# Reading a nanobody interface on an odorant-binding protein

Let's begin with a tryptophan. It sits in a helix of our target, putative odorant-binding protein 56a from Aedini mosquitoes, and all three binding loops of our nanobody gather around it.

Here is the target: MTSIRLLGLIVFAGVLGQCASQISSDDAKKIDDYRKECVELSDVSVESAVKIHSGVEIEDPDWSTKRYVQCFFQKMQFMDENGVMLKDAVVEFFSRIQDESRAKAMVQNCDIQKENPLDTAYAVLVCYQRNKN

And the starting nanobody: QVQLVESGGGMVQPGGSLRLSCAASGFNFINYGMSWVRRAPGKGPEWVSVIHGGGDKTSYADSVEGRFTISRDNAKNTLYLQMNSLKPEDTALYYCARLETVLLRGKPDYWGQGTQVTVSS

Predicted structure:
């Protein structure tokens, strides 16, 4: 059973891939705070949250799963309040963890827009997860 | 501007039914869980029901479970409460509330003006 401490220590591994150890202590604290806030906002299950941050795809995600991802992207300033991805901000964040060329390629390969912010957020997440390596 | 406008209240005899509606505007409706809360005469607010933004998960207070059904139409930005088998103790002002969080009973951040439901013989 994954404890709350273990969940916190995984720290966005599903999106960050093998670069998670390169996250600054300040960024790690913000990410953990945002994760906790977004769990409360969405009522996403612990199981689904662990899968999201471990890079495990969820077949047929429910509203709570998509809302969690949208909340997290918005708190990270990866997505604006209207559901538009802020691509330069995403590149800037991931350039601190991996090289800028790889960050730009990931963001360019995952330039997805759906009809609503929930579906956009989840589609982009899955795309990033598939592009981590 | 966030607006929540309830309707469908009225007077009904015990055992009767009513359907409440709440028209929502000024925000992205599907992003938010919604709730019905009621305030009986001389009492504080009582949580009635919660529905997730997708409509896929609901929960109810013990006093109304089996009799009331919360639902939403995200295409029409409308929240509903179907109330069956009404009892005199269901008499209250019923509020539509937008939830900041949906954990447990949720945390309301905006409320409508309410619609009166009166159950009496």
């Amino acid at each position: 059973m994954t404890s709350i401490r273990l969940l916190g220590l995984i720290v966005f591994a599903g999106v960050l891939g093998q670069c998670a150890s390169q996250i600054s202590s300040d960024d790690a604290k913000k990410i953990d705070d945002y994760r906790k806030e977004c769990v409360e906002l969405s009522d996403v299950s612990v199981e689904s949250a662990v899968k999201i941050h471990s890079g495990v795809e969820i077949e047929d995600p429910d509203w709570s799963t998509k809302r969690y991802v949208q909340c997290f992207f918005q708190k990270m300033q990866f997505m604006d309040e209207n559901g538009v991805m802020l691509k330069d901000a995403v590149v800037e964040f991931f350039s601190r963890i991996q090289d800028e060329s790889r960050a730009k390629a990931m963001v360019q390969n995952c330039d997805i827009q759906k009809e609503n912010p929930l579906d956009t957020a989840y589609a982009v997440l899955v795309c990033y997860q598939r592009n981590k390596n | 501007q966030v607006q929540l406008v309830e309707s469908g209240g009225g007077m009904v005899q015990p055992g009767g039914s009513l359907r409440l509606s709440c028209a929502a505007s000024g925000f992205n409706f599907i992003n938010y869980g919604m709730s019905w809360v009621r305030r009986a005469p001389g009492k504080g607010p009582e949580w009635v029901s919660v529905i997730h933004g997708g409509g896929d998960k609901t929960s109810y207070a013990d006093s109304v479970e089996g009799r009331f059904t919360i639902s939403r139409d995200n295409a029409k930005n409308t929240l509903y409460l179907q109330m069956n088998s009404l009892k005199p103790e269901d008499t209250a002002l019923y509020y539509c509330a937008r939830l900041e969080t949906v954990l447990l009973r949720g945390k309301p951040d905006y409320w409508g003006q309410g619609t009166q439901v009166t159950v009496s013989s």

Numbering is sequential along each chain, which makes that tryptophan Trp63. Around it the target offers acidic Glu40, Asp43 and Asp62, along with Arg67 and Leu118. None of these binders has been made or tested; structures and binding effects alike are predictions. We compare each mutant with the best design so far, the reference.

## N31Q

The binder's Asn31, in CDR1, hydrogen-bonds through its backbone to the target's Arg67. We try glutamine, and the predicted call is no real change in binding. Gln31 keeps that bond and rests against Arg67 and Leu118, while the binder's Ile30 trades Leu118 for the target's Asn116. The reshuffle apparently gains nothing, so Asn31 stays.

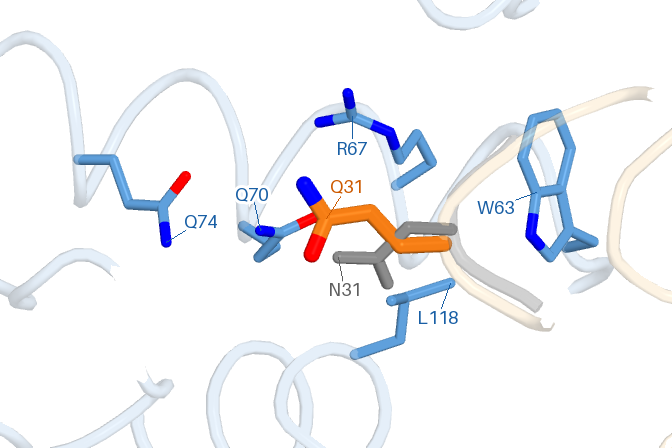
N31Q near Trp63, Arg67 and Leu118, with the old side chain gray, the new one orange and target residues blue. Here and below, any dashes link polar atoms that lie close in one sampled model; a bond that most other predictions lack is treated as absent in the text.

## I30S

Next door, Ile30 leans on the target's Leu118 and makes a backbone hydrogen bond to Trp63. From what the model says, serine here likely diminishes binding greatly. No reliable bound structure emerges, perhaps because a small polar side chain cannot replace the hydrophobic contact.

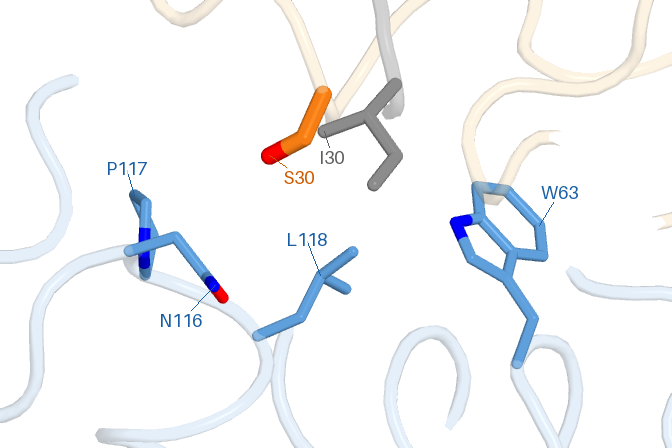
I30S beside the target's Trp63, Asn116 and Leu118.

## G54L

In CDR2, Gly54 just grazes the target's Trp63. So, a leucine mutant versus the reference: it is predicted to bind far more weakly. The model cannot place it with confidence, which suggests that the loop lacks room or needs glycine's backbone freedom.

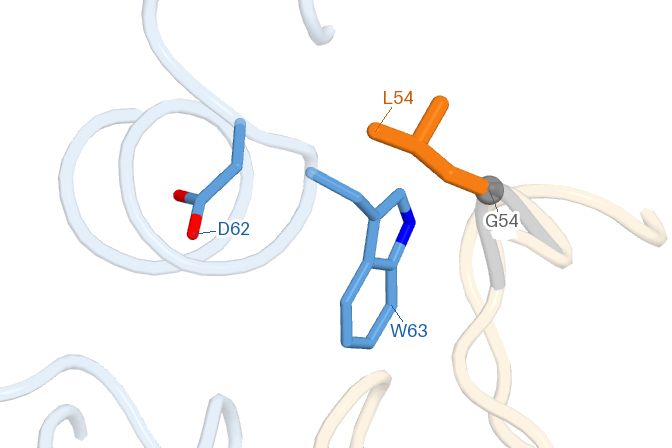
G54L laid onto the reference pose, near the target's Asp62 and Trp63.

## T101S

Over in CDR3, Thr101 rests against the target's Glu40 and Leu41. We look at serine, one methyl smaller, and the predicted call is enhanced binding. Ser101 hydrogen-bonds to the Glu40 backbone, and the binder's Leu103 now reaches the target's Asp43. Losing the methyl may let the loop settle more comfortably. This becomes the reference.

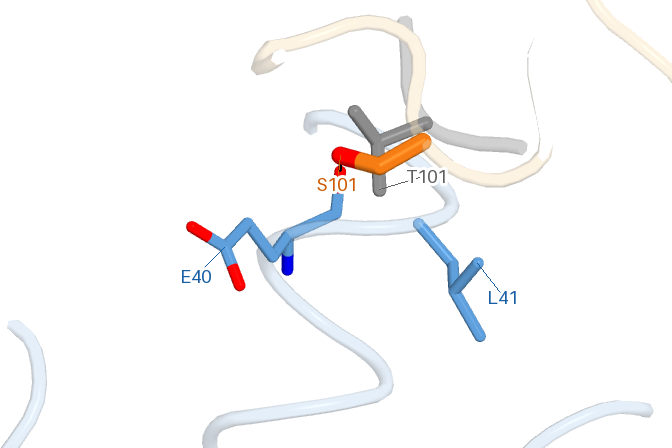
T101S with the target's Glu40 and Leu41.

## V102L

The neighboring Val102 lies against the target's Asp43 and Trp63, and leucine adds one carbon. According to the model, this mutation likely weakens binding sharply. We get no dependable complex; possibly the loop, as it stands, cannot seat the longer side chain. We keep valine.

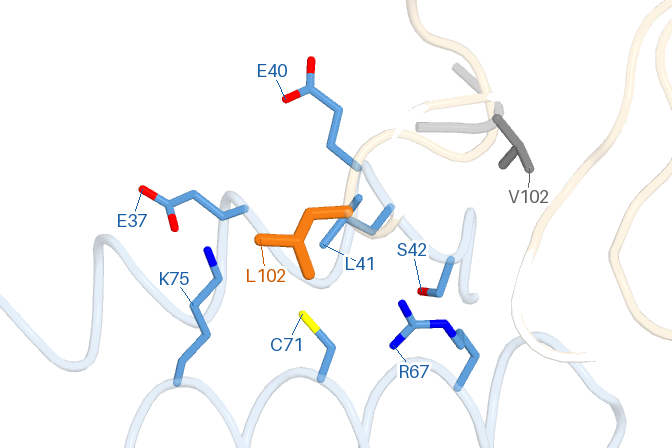
V102L laid onto the reference pose, near the target's Glu40, Leu41, Ser42 and Arg67.

## G33E

Back in CDR1, Gly33 brushes the target's Trp63. Set a glutamate mutant against the reference, and its computed binding is far weaker. No convincing arrangement appears. Glutamate brings both bulk and negative charge toward an acidic site, and either could be responsible.

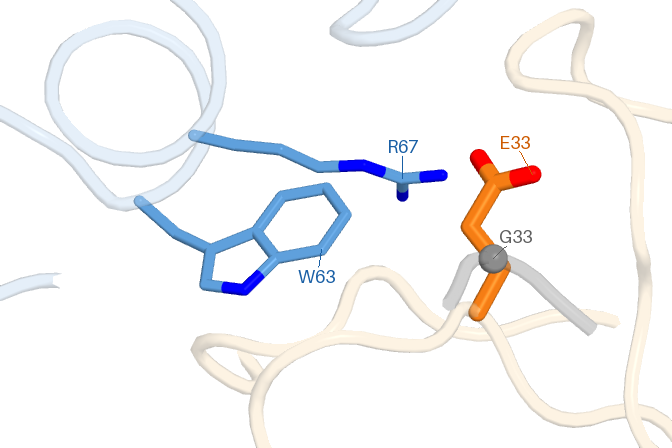
G33E beside the target's Trp63 and Arg67.

## I30V

Now we trim the binder's Ile30 to valine, where it meets the target's Leu118 and Trp63. The prediction is a large loss of binding, with no trustworthy pose. Taken with serine, this suggests that the position needs isoleucine's reach as well as its hydrophobicity.

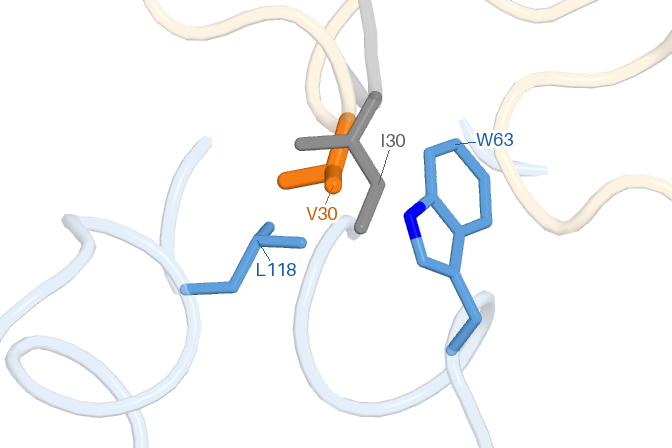
I30V with the target's Trp63 and Leu118.

## G54S

What about serine for the binder's Gly54, at the edge of the target's Trp63? The model says it likely reduces binding severely, and leaves the complex uncertain. Since a small polar residue and a large greasy one both fare badly, glycine itself probably matters.

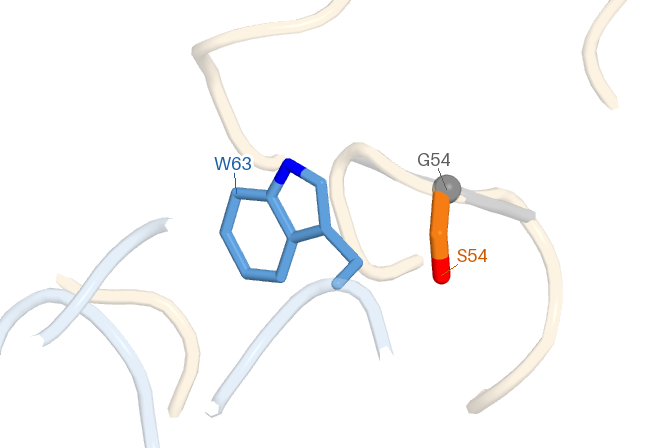
G54S laid onto the reference pose, beside the target's Trp63.

## L104N

Leu104, in CDR3, only skims the target's Glu40. So, asparagine versus the reference: they are predicted to bind about equally. Asn104 makes no lasting target contact, as you might expect of a peripheral position. Leu104 stays.

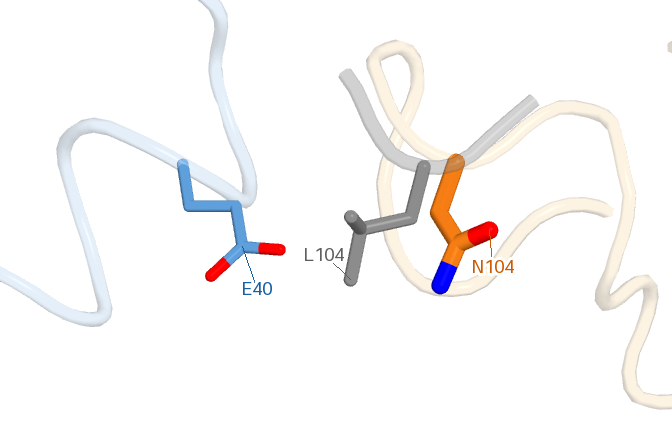
L104N near the target's Glu40.

## N31F

We return to the binder's Asn31, with its backbone bond to the target's Arg67, and try phenylalanine. The predicted call is much weaker binding. There is no secure pose to inspect, but a rigid ring may not fit where flexible glutamine does.

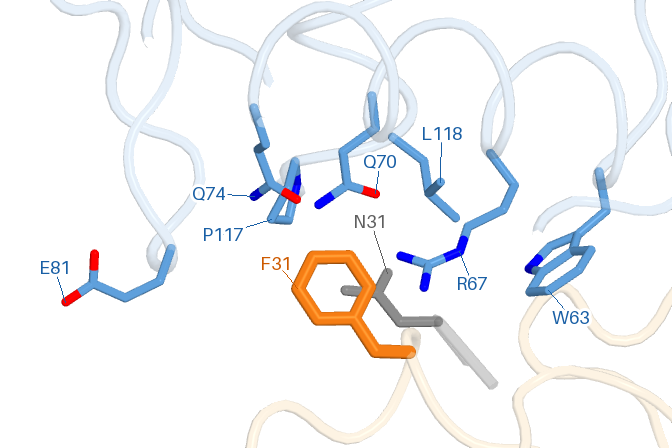
N31F among the target's Trp63, Arg67, Gln70 and Leu118.

## N31H

Histidine puts a smaller, polar ring in place of that same asparagine by the target's Arg67. From the model, it likely lowers binding drastically. Again the nanobody has no clear placement. Two amides are tolerated and two rings are not, which points to shape more than polarity.

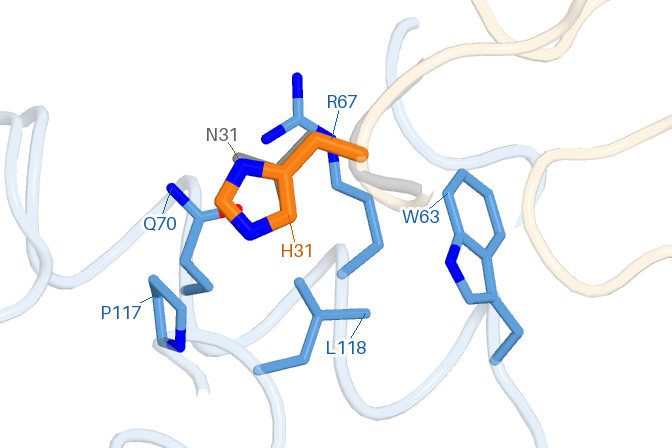
N31H among the target's Trp63, Arg67 and Leu118.

## L103R

In CDR3, Leu103 lies against the target's Glu40 and Asp43. Compare an arginine mutant with the reference, and it is predicted to bind tighter. Arg103 keeps both contacts and adds a salt bridge to Asp43, while the binder's Val102 picks up the target's Ser42. Arginine plausibly suits this acidic patch because its long stem preserves packing while its tip supplies positive charge. We carry it forward with Ser101.

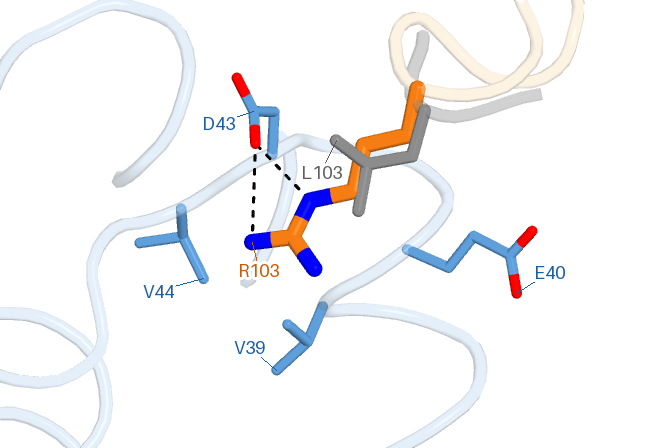
L103R with the target's Glu40 and Asp43.

## Y32F

Tyr32, in CDR1, makes glancing contact with the target's Trp63. We remove its hydroxyl, and the predicted call is essentially unchanged binding. Phe32 touches Trp63 just as lightly, so the hydroxyl seems to contribute little. The reference keeps tyrosine.

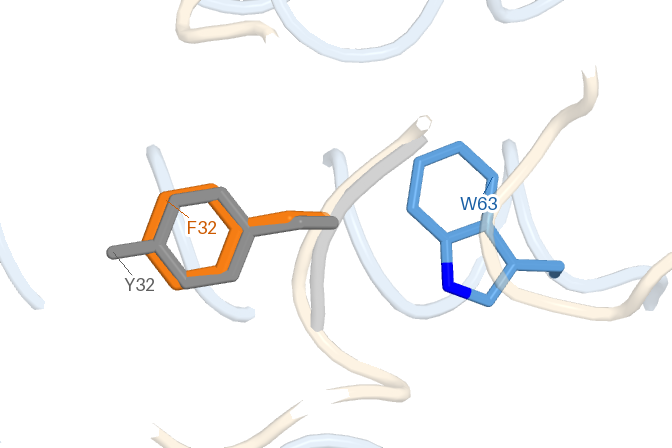
Y32F beside the target's Trp63.

## V102Y

The binder's Val102 now nestles against the target's Ser42, Asp43 and Trp63, and bonds backbone to backbone with Leu41. Going by the model, tyrosine likely diminishes binding by a wide margin. No credible complex forms, perhaps because the ring is too large for this space.

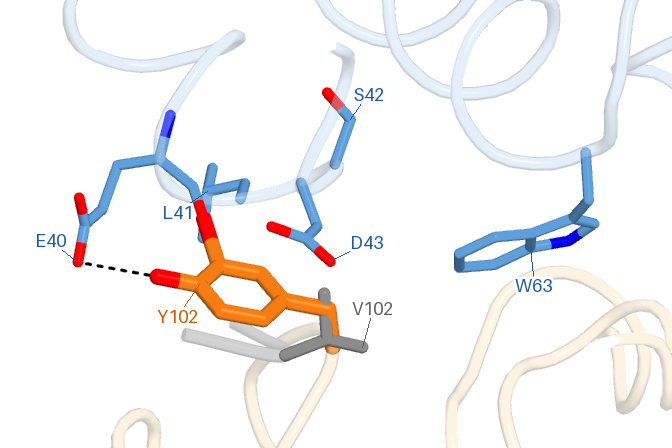
V102Y among the target's Leu41, Ser42, Asp43 and Trp63.

## V102L alongside Arg103

Take that same Val102, with those same contacts, and substitute leucine. Against the reference, this mutant is predicted to bind tighter. Leu102 still meets the target's Ser42, Asp43 and Trp63, but its backbone bond moves from Leu41 to Glu40, and the binder's Ser101 gives up its bond to the Glu40 backbone.

Remember that this mutation fares very badly beside Leu103. The two backgrounds differ only at position 103, so the arginine's salt bridge may hold the loop in a way that accommodates leucine. This is our new reference.

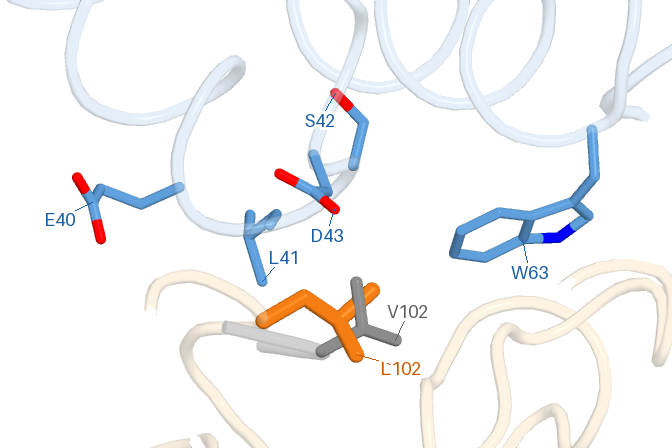
V102L among the target's Glu40, Ser42, Asp43 and Trp63.

## L99A

Leu99, in CDR3, has no consistent contact with the target. We try alanine, and the predicted call is reduced binding. Ala99 makes no steady contact either, and the binder's Arg103 even gains a hydrogen bond to the backbone of the target's Val44. The contacts don't explain the loss, though leucine might support the loop from within. We keep Leu99.

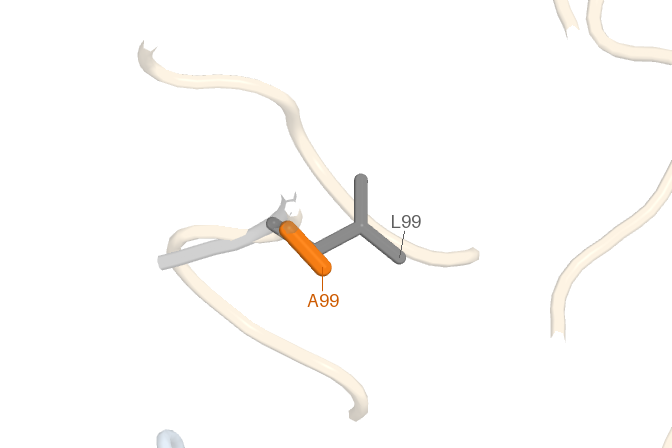
L99A, with no target residue close enough to be drawn.

## T101S/V102L/L103R

Our best design overall is T101S/V102L/L103R, predicted to bind far better than the start, with a confidently modelled interface.

Here is its sequence: QVQLVESGGGMVQPGGSLRLSCAASGFNFINYGMSWVRRAPGKGPEWVSVIHGGGDKTSYADSVEGRFTISRDNAKNTLYLQMNSLKPEDTALYYCARLESLRLRGKPDYWGQGTQVTVSS

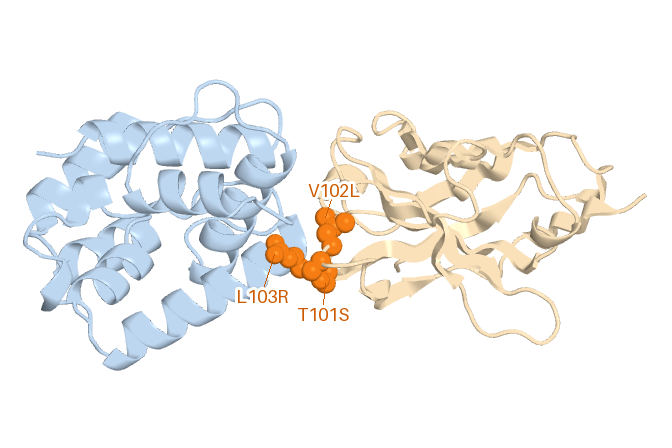
The whole final complex, with the target pale blue, the binder pale orange and side chains that differ from the start as orange spheres.

So what does this target want? The predictions favor a close fit around its Trp63 and polar partners for its Glu40 and Asp43. In CDR3, that means a small serine at 101 hydrogen-bonding to Glu40, a positive arginine at 103 pairing with Asp43 and, provided that arginine is present, a leucine at 102 against Trp63.

In CDR2, His52 rests on the target's Trp63 and hydrogen-bonds to Asp43 and Ser64, while the binder's Lys57 forms another salt bridge to Asp43, although no mutant tests either position. In CDR1, the predictions favor a full-length isoleucine at 30 against the target's Leu118, and an amide side chain at 31 beside Arg67.

On the binder, they argue against replacing the glycines at 33 and 54, putting rings at 31 or 102, and shortening Ile30 or Leu99. And they favor judging each side chain together with its neighbors, because one adjacent residue can reverse a mutation's predicted effect.